Changing an antibody against a molybdopterin synthase sulfur carrier subunit

The surface covered by this antibody Fv took in an acidic helix, the loop leading into it, and two further stretches of loop and strand. It belonged to the molybdopterin synthase sulfur carrier subunit from Halobacteriales. All structures and binding outcomes here came from computer models of the complex, and none was measured.

Target sequence: MTVQVEFSERLTERVGTSGAYVSVDDETTVAEVVESLAAEFGPERLSSDTTAIRESAVGSESLSARATVTPGDRLRLVSHT

Starting design: VH: EVQLQESGPGLVKPSQSLSLTCTVTGYTLPRGLQLNWLRQLPGNKLEWMGYISYLGVTFYNPSLKRRISITRDTSKNQFFLQLNSVTTEDTATYYCARQIMTPKRYEVYWGQGTSVTVSS VL: DIQMTQTTSSLSASLGDRVTISCRASQDILNDLNWYQQKPDGTVKLLIYYADNLESGVPSRFSGSGSGTDYSLTISNLDQDDIATYFCQQELLLPYTFGGGTKLEIK

In silico complex, binder last:
């Protein structure tokens, strides 16, 4: 089970790709998604000031680090620096 | 149960490295674990320094990034702080903290703190 | 970095009183706000997480409230054991940042 992650333009430049898929389950948090991506791409590229936005057909929702992700979610990661 | 204890030298000379150990007792290495170092500078100024996750991934405060290293030894339930090139501005009480962040559970335990003075 | 501000650095109250400690963030932190108690001996304890969730083992006379940029810790029925400094902390963005603390004294 996965979630689709899209990087903002700023993060895409730092990471070197526009997105990734992350394996998740019913206990996965936003923090774990970011940590998994940092393990794959390097924590310096996914800097500490990154937040997640859940995208859906009805709009966008900013997520805290403690929010759960659901398989099939579309997340957009945004750097604030 | 979970208890943390900081250990290391209380006095370090400027330009040297500060090395601290946190020993964590009565725990497993669960999912969602973050092992943090923090410090309290003069004037009650608490500063998060960094953490190492249960996956072994490190995140550091950008203000310390080039000087800080956090590592762990999972077989000994220990994790470590190294802060290089210290100055008197690094004089503080240093804390380690263990937190668990999952949808069902949020727990944080701090060590008692250890005083470190940077002086000639 | 997200700046956390506790404008009241010191607060004096009587046993049995109800007090409220305020904390303001420089931007919306989506309720990713913790409250910590630091006793005079330096020990630190989590009281409230995610703005209003009471940590296990913390007396129910502690409560948290707020949203967006404005958050509060309320302590009801003040007890001698509540002499401490109280810090807010945000966990939305690294680096995690703390308020300057509010020292509570019982007069």
């Amino acid at each position: 089970m996965t979630v689709q992650v899209e990087f903002s333009e700023r993060l895409t430049e730092r990471v070197g790709t526009s997105g990734a898929y992350v394996s998740v389950d019913d206990e996965t948090t936003v923090a774990e998604v970011v940590e998994s991506l940092a393990a794959e791409f390097g924590p310096e590229r996914l800097s500490s000031d990154t937040t997640a936005i859940r995208e859906s057909a009805v709009g966008s929702e900013s997520l805290s680090a403690r929010a759960t992700v659901t398989p099939g979610d579309r997340l957009r990661l945004v750097s604030h620096t | 149960e979970v208890q943390l204890q900081e250990s290391g030298p209380g006095l370090v000379k400027p330009s040297q490295s500060l090395s601290l150990t946190c020993t964590v007792t009565g725990y497993t290495l669960p999912r969602g674990l973050q092992l943090n170092w923090l410090r309290q500078l003069p004037g009650n100024k608490l500063e998060w320094m960094g953490y190492i996750s249960y996956l072994g991934v490190t995140f550091y405060n950008p203000s310390l990034k080039r000087r800080i290293s956090i590592t762990r030894d999972t077989s000994k339930n220990q994790f470590f702080l190294q802060l290089n090139s210290v100055t008197t501005e690094d004089t503080a009480t240093y804390y380690c903290a263990r937190q668990i962040m999952t949808p069902k559970r949020y727990e944080v335990y701090w060590g008692q703190g250890t005083s470190v003075t940077v002086s000639s | 970095d997200i700046q956390m501000t506790q404008t009241t650095s010191s607060l004096s109250a009587s046993l049995g009183d109800r007090v409220t400690i305020s904390c303001r963030a420089s931007q919306d932190i989506l309720n990713d706000l913790n409250w910590y108690q630091q006793k005079p001996d330096g020990t630190v304890k989590l009281l409230i997480y995610y703005a209003d969730n009471l940590e296990s083992g913390v007396p129910s006379r502690f409560s948290g409230s707020g949203s967006g940029t404005d958050y509060s810790l309320t302590i009801s029925n003040l007890d001698q054991d509540d002499i401490a400094t109280y810090f807010c902390q945000q966990e939305l963005l690294l680096p995690y940042t703390f308020g300057g603390g509010t020292k509570l004294e019982i007069k």

Numbering runs sequentially along each chain rather than by an antibody scheme. Binder residues carry VH or VL, and residues with no chain label belong to the target. Each candidate was made from the best design so far and compared with it.

Incorporating VH Gly32 to Pro (CDR-H1) and VL Asp32 to Ser (CDR-L1) was predicted to reduce affinity sharply. The glycine had only grazed Glu32, while the aspartate had lain against Ser64 and hydrogen-bonded to the Ala65 backbone. The candidate could not be placed reliably on the target, so contacts offered no explanation, and both swaps were dropped.

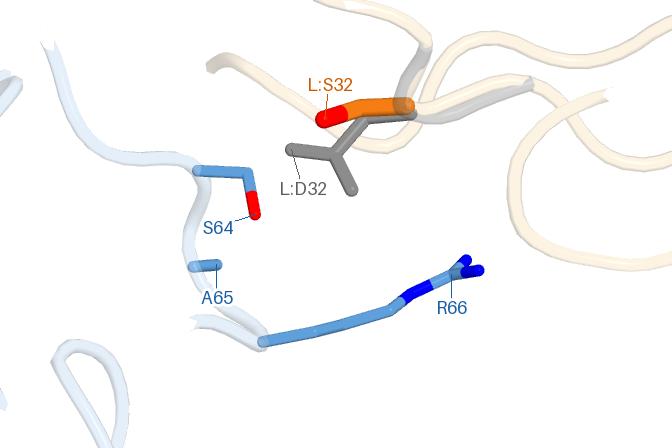
VL Asp32 to Ser is laid onto the earlier design's pose near Ser64, Ala65 and Arg66, with the old side chain gray, the new one orange and target residues blue. The close-ups each come from a single predicted structure, whose polar contacts are dashed; a bond that most other predictions lack is treated as absent in the text.

With VH Arg105 to Ser in CDR-H3, the modelled binder appeared to match the starting design. Neither side chain held a steady contact with the target, although nearby VH Tyr106 slipped off Arg66. The swap was not kept.

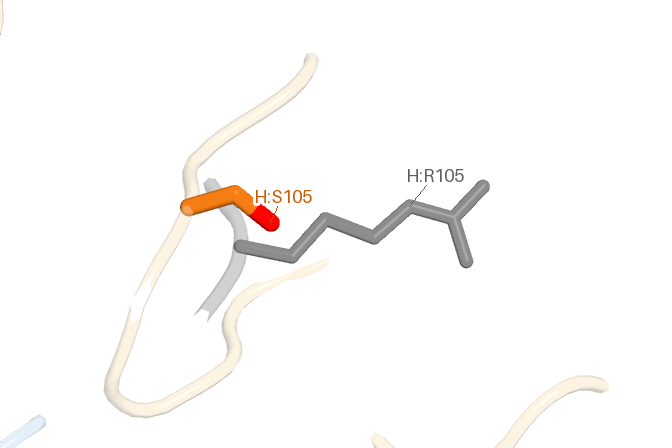
VH Arg105 to Ser is shown with no target residue close enough to draw.

Predicted binding for the candidate with VH Met101 to Phe and VH Tyr106 to Glu, both in CDR-H3, was improved. The phenylalanine kept methionine's contacts with Ala65 and Arg66 and also reached Ala31. Where tyrosine had simply rested against Arg66, glutamate formed a salt bridge, and the VH Thr102 backbone gained a hydrogen bond to that arginine. Either charge pairing or broader packing could have helped. Both swaps were carried forward.

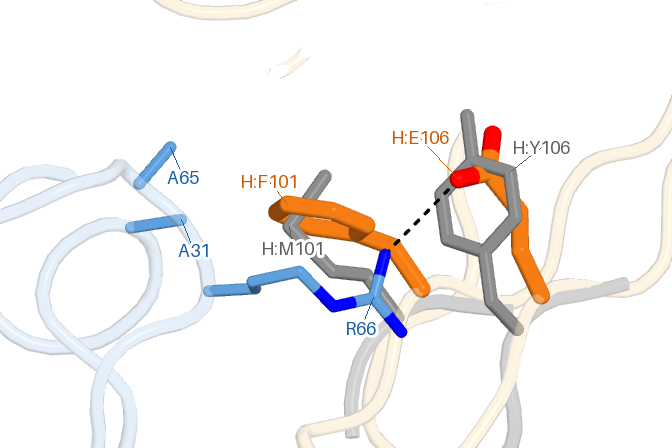
VH Met101 to Phe and VH Tyr106 to Glu are shown with Ala31, Ala65 and Arg66.

Incorporating VL Asp32 to Glu was expected to leave affinity about the same. The longer acid traded the Ala65 backbone hydrogen bond for one to Ser64, and both it and VL Glu91 formed salt bridges with Arg66. Packing on Pro43 and Leu63 was lost elsewhere, perhaps offsetting these gains. The aspartate stayed.

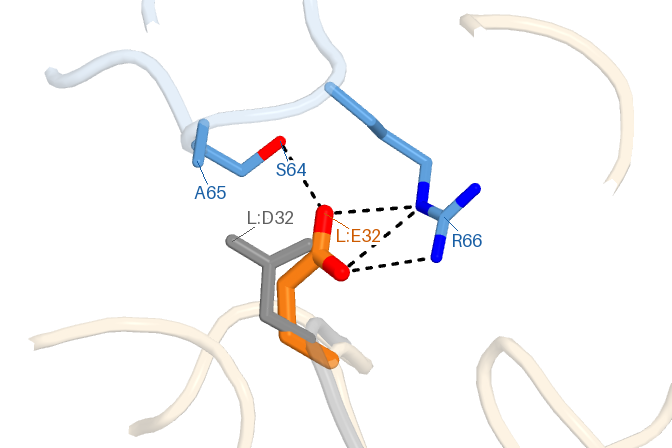
VL Asp32 to Glu is shown with Ser64, Ala65 and Arg66.

With VL Pro95 to Arg in CDR-L3, the binder was predicted to outbind the best design so far. Proline had made no lasting contact, whereas arginine lay against Ser48 and formed a backbone-to-backbone hydrogen bond with it. Proline lacks a backbone NH and restricts loop shape, so its removal may have let the loop settle. VH Trp48 also gained contact with Ser48, and VH Phe59 with Val34 and Ser47. The swap was kept.

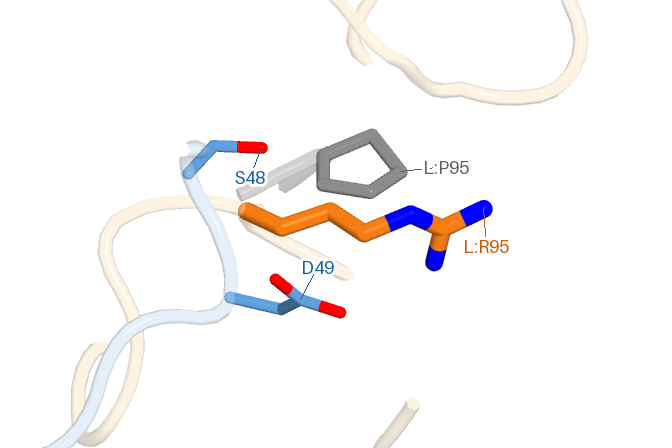
VL Pro95 to Arg is shown with Ser48 and Asp49.

Computed binding for the candidate with VH Phe101 to Glu and VH Glu106 to Asn was essentially unchanged. The new glutamate gave up Ala31 and Ala65 but took over the salt bridge to Arg66, while the asparagine hydrogen-bonded to it. This suggested that the arginine could accept its acidic partner from either position. Neither swap was retained.

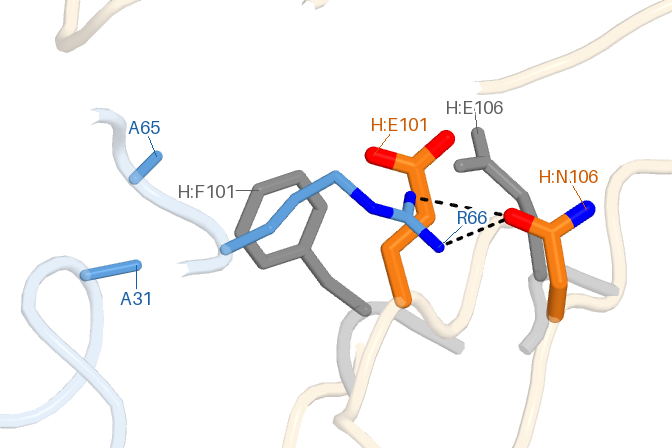
VH Phe101 to Glu and VH Glu106 to Asn are shown with Ala31, Ala65 and Arg66.

Incorporating VH Thr58 to Val in CDR-H2 was predicted to reduce affinity. Both residues only brushed Pro43, so direct contacts did not explain the drop. However, VH Trp48 and VH Phe59 lost their hold around Ser48, hinting that the threonine hydroxyl helped position its neighbours. Threonine stayed.

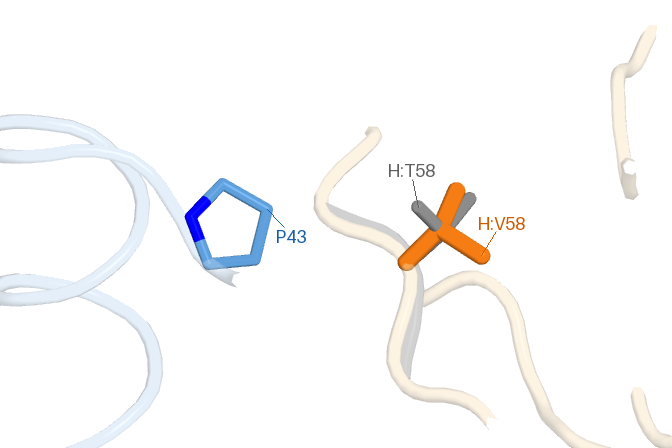
VH Thr58 to Val is shown with Pro43.

With VH Val57 to Arg and VH Phe59 to Lys in CDR-H2, the modelled binder fell far below the best design so far. Valine had touched Ala39, and phenylalanine had covered Val34, Glu35, Ala38, Ser47 and Ser48. Arginine reached Glu35 and hydrogen-bonded to Ser36, but lysine found no steady partner. The binder shifted, and VH Tyr51 lost its hydrogen bond to Glu35. Positive charges seemed a poor substitute for nonpolar packing here, even on an acidic helix, and both were dropped.

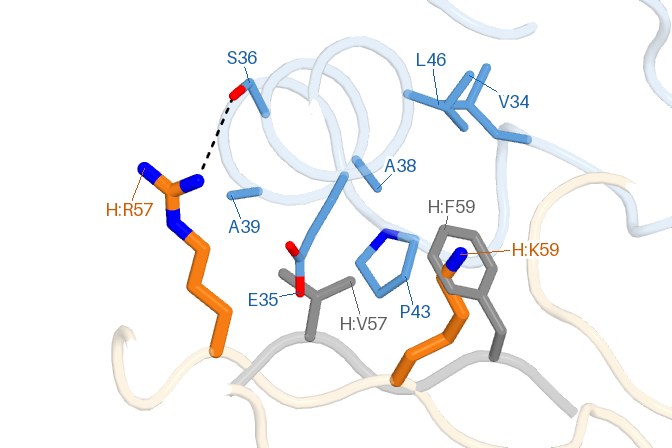
VH Val57 to Arg and VH Phe59 to Lys are shown with target residues including Val34, Glu35, Ser36, Ala38 and Ala39.

Predicted binding for the VH Arg31 to Asn candidate was impaired. This CDR-H1 arginine had formed salt bridges with Asp25, Glu27 and Glu32 and a hydrogen bond to Thr28. Asparagine, shorter and neutral, scarcely reached Glu32. The acidic cluster probably needed a long, positive side chain, and arginine stayed.

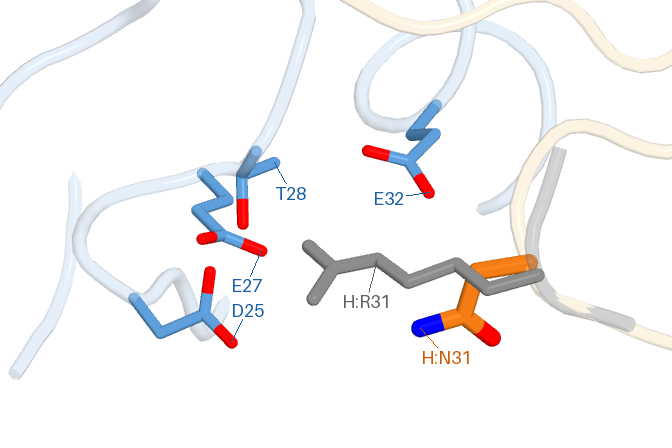
VH Arg31 to Asn is shown with Asp25, Glu27, Thr28 and Glu32.

Incorporating VH Phe59 to Ile was predicted to boost affinity. Isoleucine touched only Glu35 and Ser48, less of the target than the ring had. However, VH Tyr51 and VH Val57 now packed on Glu35, and the VL Asp1 backbone hydrogen-bonded to Asp49. A more compact nonpolar residue may have let its neighbours sit closer. This candidate became the best design so far.

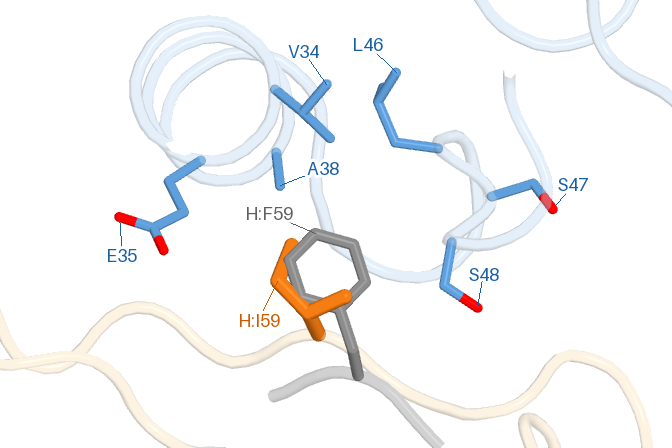
VH Phe59 to Ile is shown with target residues including Val34, Glu35, Ala38, Ser47 and Ser48.

With VL Leu94 to Gly and VL Arg95 to Lys in CDR-L3, the binder was expected to underperform the best design so far by a wide margin. Leucine had nestled among Ala31, Val34, Ser48 and Ala65, and arginine by now had a salt bridge to Asp49. The replacements kept only the backbone hydrogen bonds to Ser48, which apparently could not make up for the lost side-chain contacts. Both swaps were discarded.

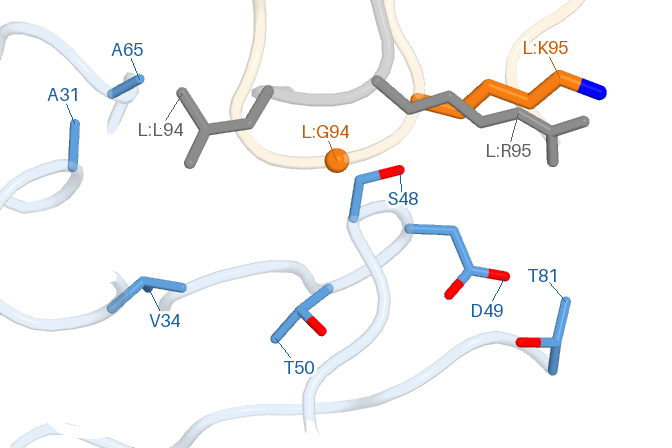
VL Leu94 to Gly and VL Arg95 to Lys are shown with target residues including Ala31, Val34, Ser48, Asp49 and Ala65.

Computed binding for the candidate with VL Leu94 to Phe and VL Arg95 to Leu was greatly impaired. The packing partners and backbone hydrogen bonds of both positions survived, but the Asp49 salt bridge disappeared, as did the bond from VL Asp1. The missing charge, an overly bulky ring, or both may have been responsible. Neither swap was kept.

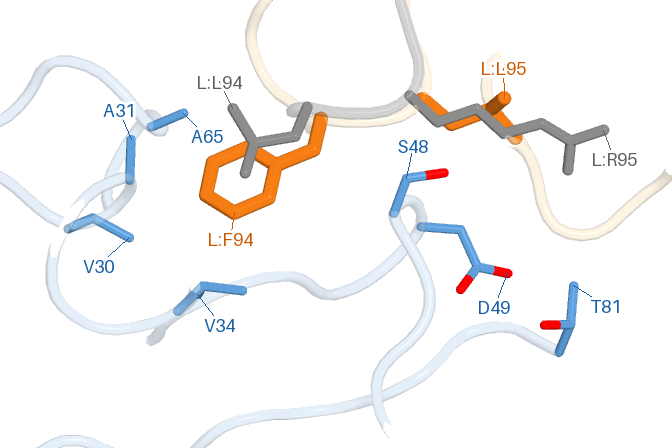
VL Leu94 to Phe and VL Arg95 to Leu are shown with target residues including Ala31, Val34, Ser48, Asp49 and Ala65.

Incorporating VH Ile59 to Val and VL Tyr50 to Glu (CDR-L2) was predicted to lower affinity. The shorter valine kept Ser48 but no longer reached Glu35. Tyrosine had lain against Arg66, whereas glutamate made no steady contact despite its complementary charge. Either loss of packing could have mattered, and both swaps were dropped.

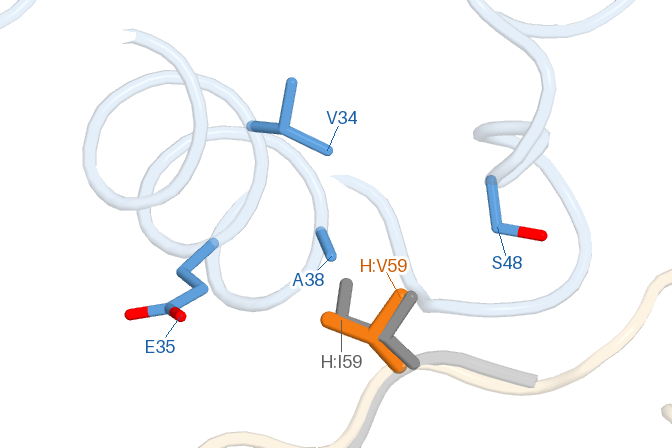
VH Ile59 to Val is shown with Val34, Glu35, Ala38 and Ser48.

With VH Arg31 to Tyr, the modelled binder bound far less well than the best design so far. Tyrosine hydrogen-bonded to Glu32 and the Glu27 backbone but could not replace the salt bridges. Together with the asparagine result, this suggested that the cluster wanted charge as well as reach. Arginine again stayed.

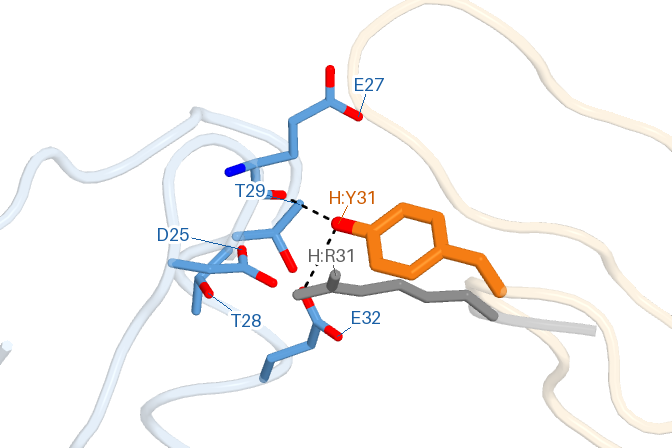
VH Arg31 to Tyr is shown with Asp25, Glu27, Thr28, Thr29 and Glu32.

Predicted binding for the VH Phe101 to Met candidate was about unchanged. Methionine lost Ala31 but still lay against Ala65 and Arg66. Since this reversal made little difference, the earlier paired gain probably owed more to VH Glu106, although the surrounding design had changed since. Phenylalanine was retained.

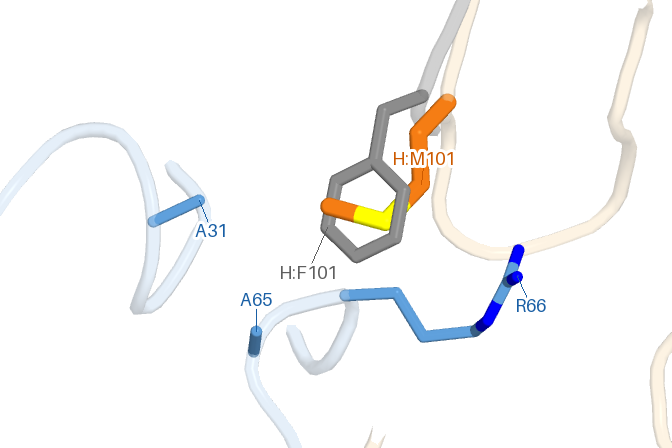
VH Phe101 to Met is shown with Ala31, Ala65 and Arg66.

Incorporating VH Ser53 to Tyr (CDR-H2) and VL Leu30 to Pro (CDR-L1) was expected to cut affinity steeply. Both original residues had only skimmed the target. Tyrosine now hydrogen-bonded to Glu35 and proline pressed on Leu63 and Ser64, but the binder moved, losing the VH Tyr54 hydrogen bond to Glu32 and packing on Ser48 and Glu35. The new contacts seemed to come at the expense of the overall fit, and neither swap was kept.

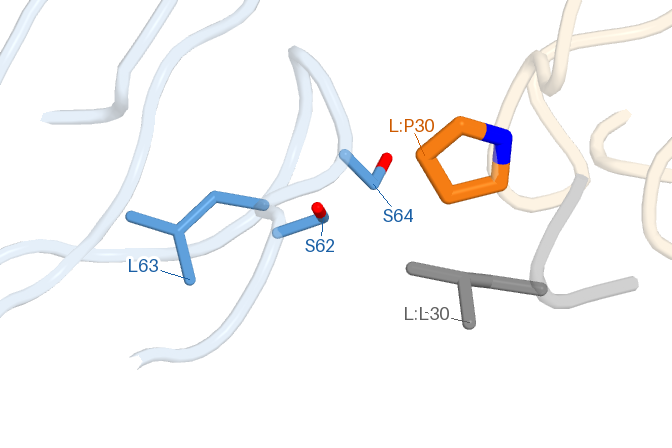
VL Leu30 to Pro is shown with Ser62, Leu63 and Ser64.

With VH Phe101 to Met and VL Arg95 to Leu, the binder was predicted to underperform the best design so far. Methionine touched only Arg66. Leucine still touched Ser48 but lost arginine's backbone hydrogen bond and its salt bridge to Asp49. Because the methionine swap alone had been neutral, losing the arginine was the likelier cause. Both swaps were dropped.

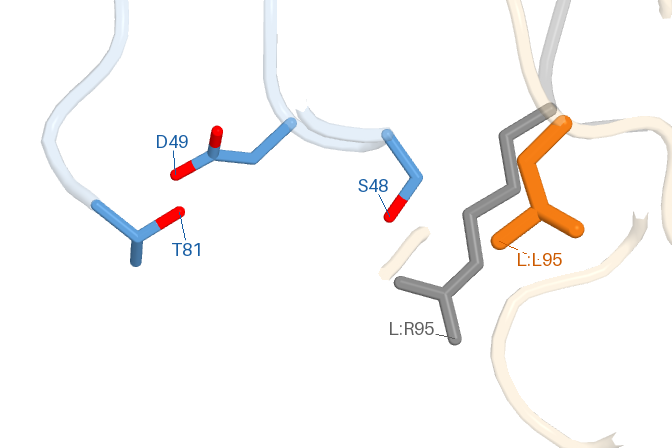
VL Arg95 to Leu is shown with Ser48, Asp49 and Thr81.

Computed binding for the candidate with VH Tyr51 to Ser (CDR-H2) and VL Leu94 to Gly was severely impaired. Tyrosine had packed on and hydrogen-bonded to Glu35, and leucine had filled the patch by Ala31 and Val34. Neither small replacement held the target, and the binder shifted, probably because it had lost support on the helix from both chains. The swaps were discarded.

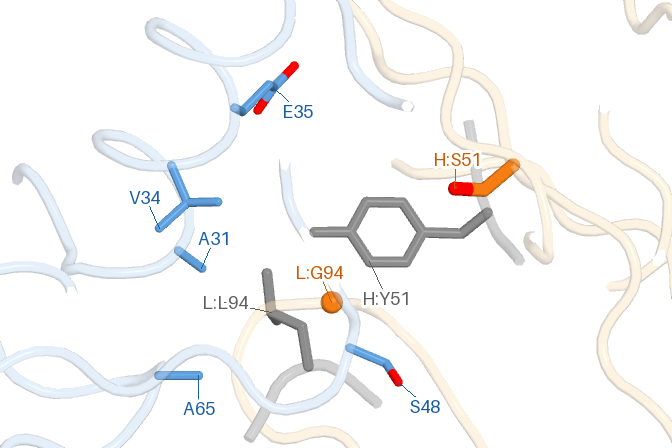
VH Tyr51 to Ser and VL Leu94 to Gly are shown with Ala31, Val34, Glu35, Ser48 and Ala65.

The best design overall carried VH Phe59 to Ile, VH Met101 to Phe, VH Tyr106 to Glu and VL Pro95 to Arg. It was predicted to bind far better than the starting design, with a confidently modelled interface.

Final design: VH: EVQLQESGPGLVKPSQSLSLTCTVTGYTLPRGLQLNWLRQLPGNKLEWMGYISYLGVTIYNPSLKRRISITRDTSKNQFFLQLNSVTTEDTATYYCARQIFTPKREEVYWGQGTSVTVSS VL: DIQMTQTTSSLSASLGDRVTISCRASQDILNDLNWYQQKPDGTVKLLIYYADNLESGVPSRFSGSGSGTDYSLTISNLDQDDIATYFCQQELLLRYTFGGGTKLEIK

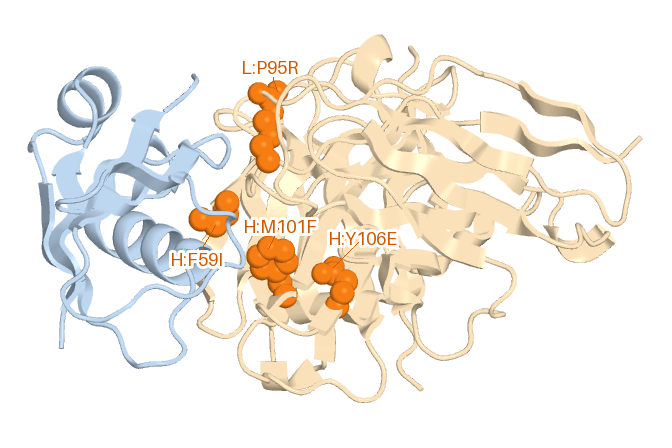
The whole final complex is shown with the target pale blue, the binder pale orange and the side chains that differ from the start as orange spheres.

For this target, the predictions favored well-placed charges: arginine at VH 31 for Asp25, Glu27 and Glu32, arginine at VL 95 for Ser48 and Asp49, and an acid in CDR-H3 for Arg66. In the final model that acid was VH Glu106, joined by VL Asp32 and VL Glu91, with VL Tyr50 packed alongside. Along the helix, the models favored isoleucine at VH 59 and retained leucine at VL 94 for the Ala31 and Val34 patch, with VH Tyr51 and VH Tyr54 hydrogen-bonding to Glu35 and Glu32. VH 101 accepted phenylalanine or methionine.

The predictions argued against neutral residues at VH 31, valine at VH 58 and leucine at VL 95. On the less certain evidence of paired swaps, they also disfavored glycine or phenylalanine at VL 94, positive charges at VH 57 and VH 59, and new contacts that pushed the binder out of position.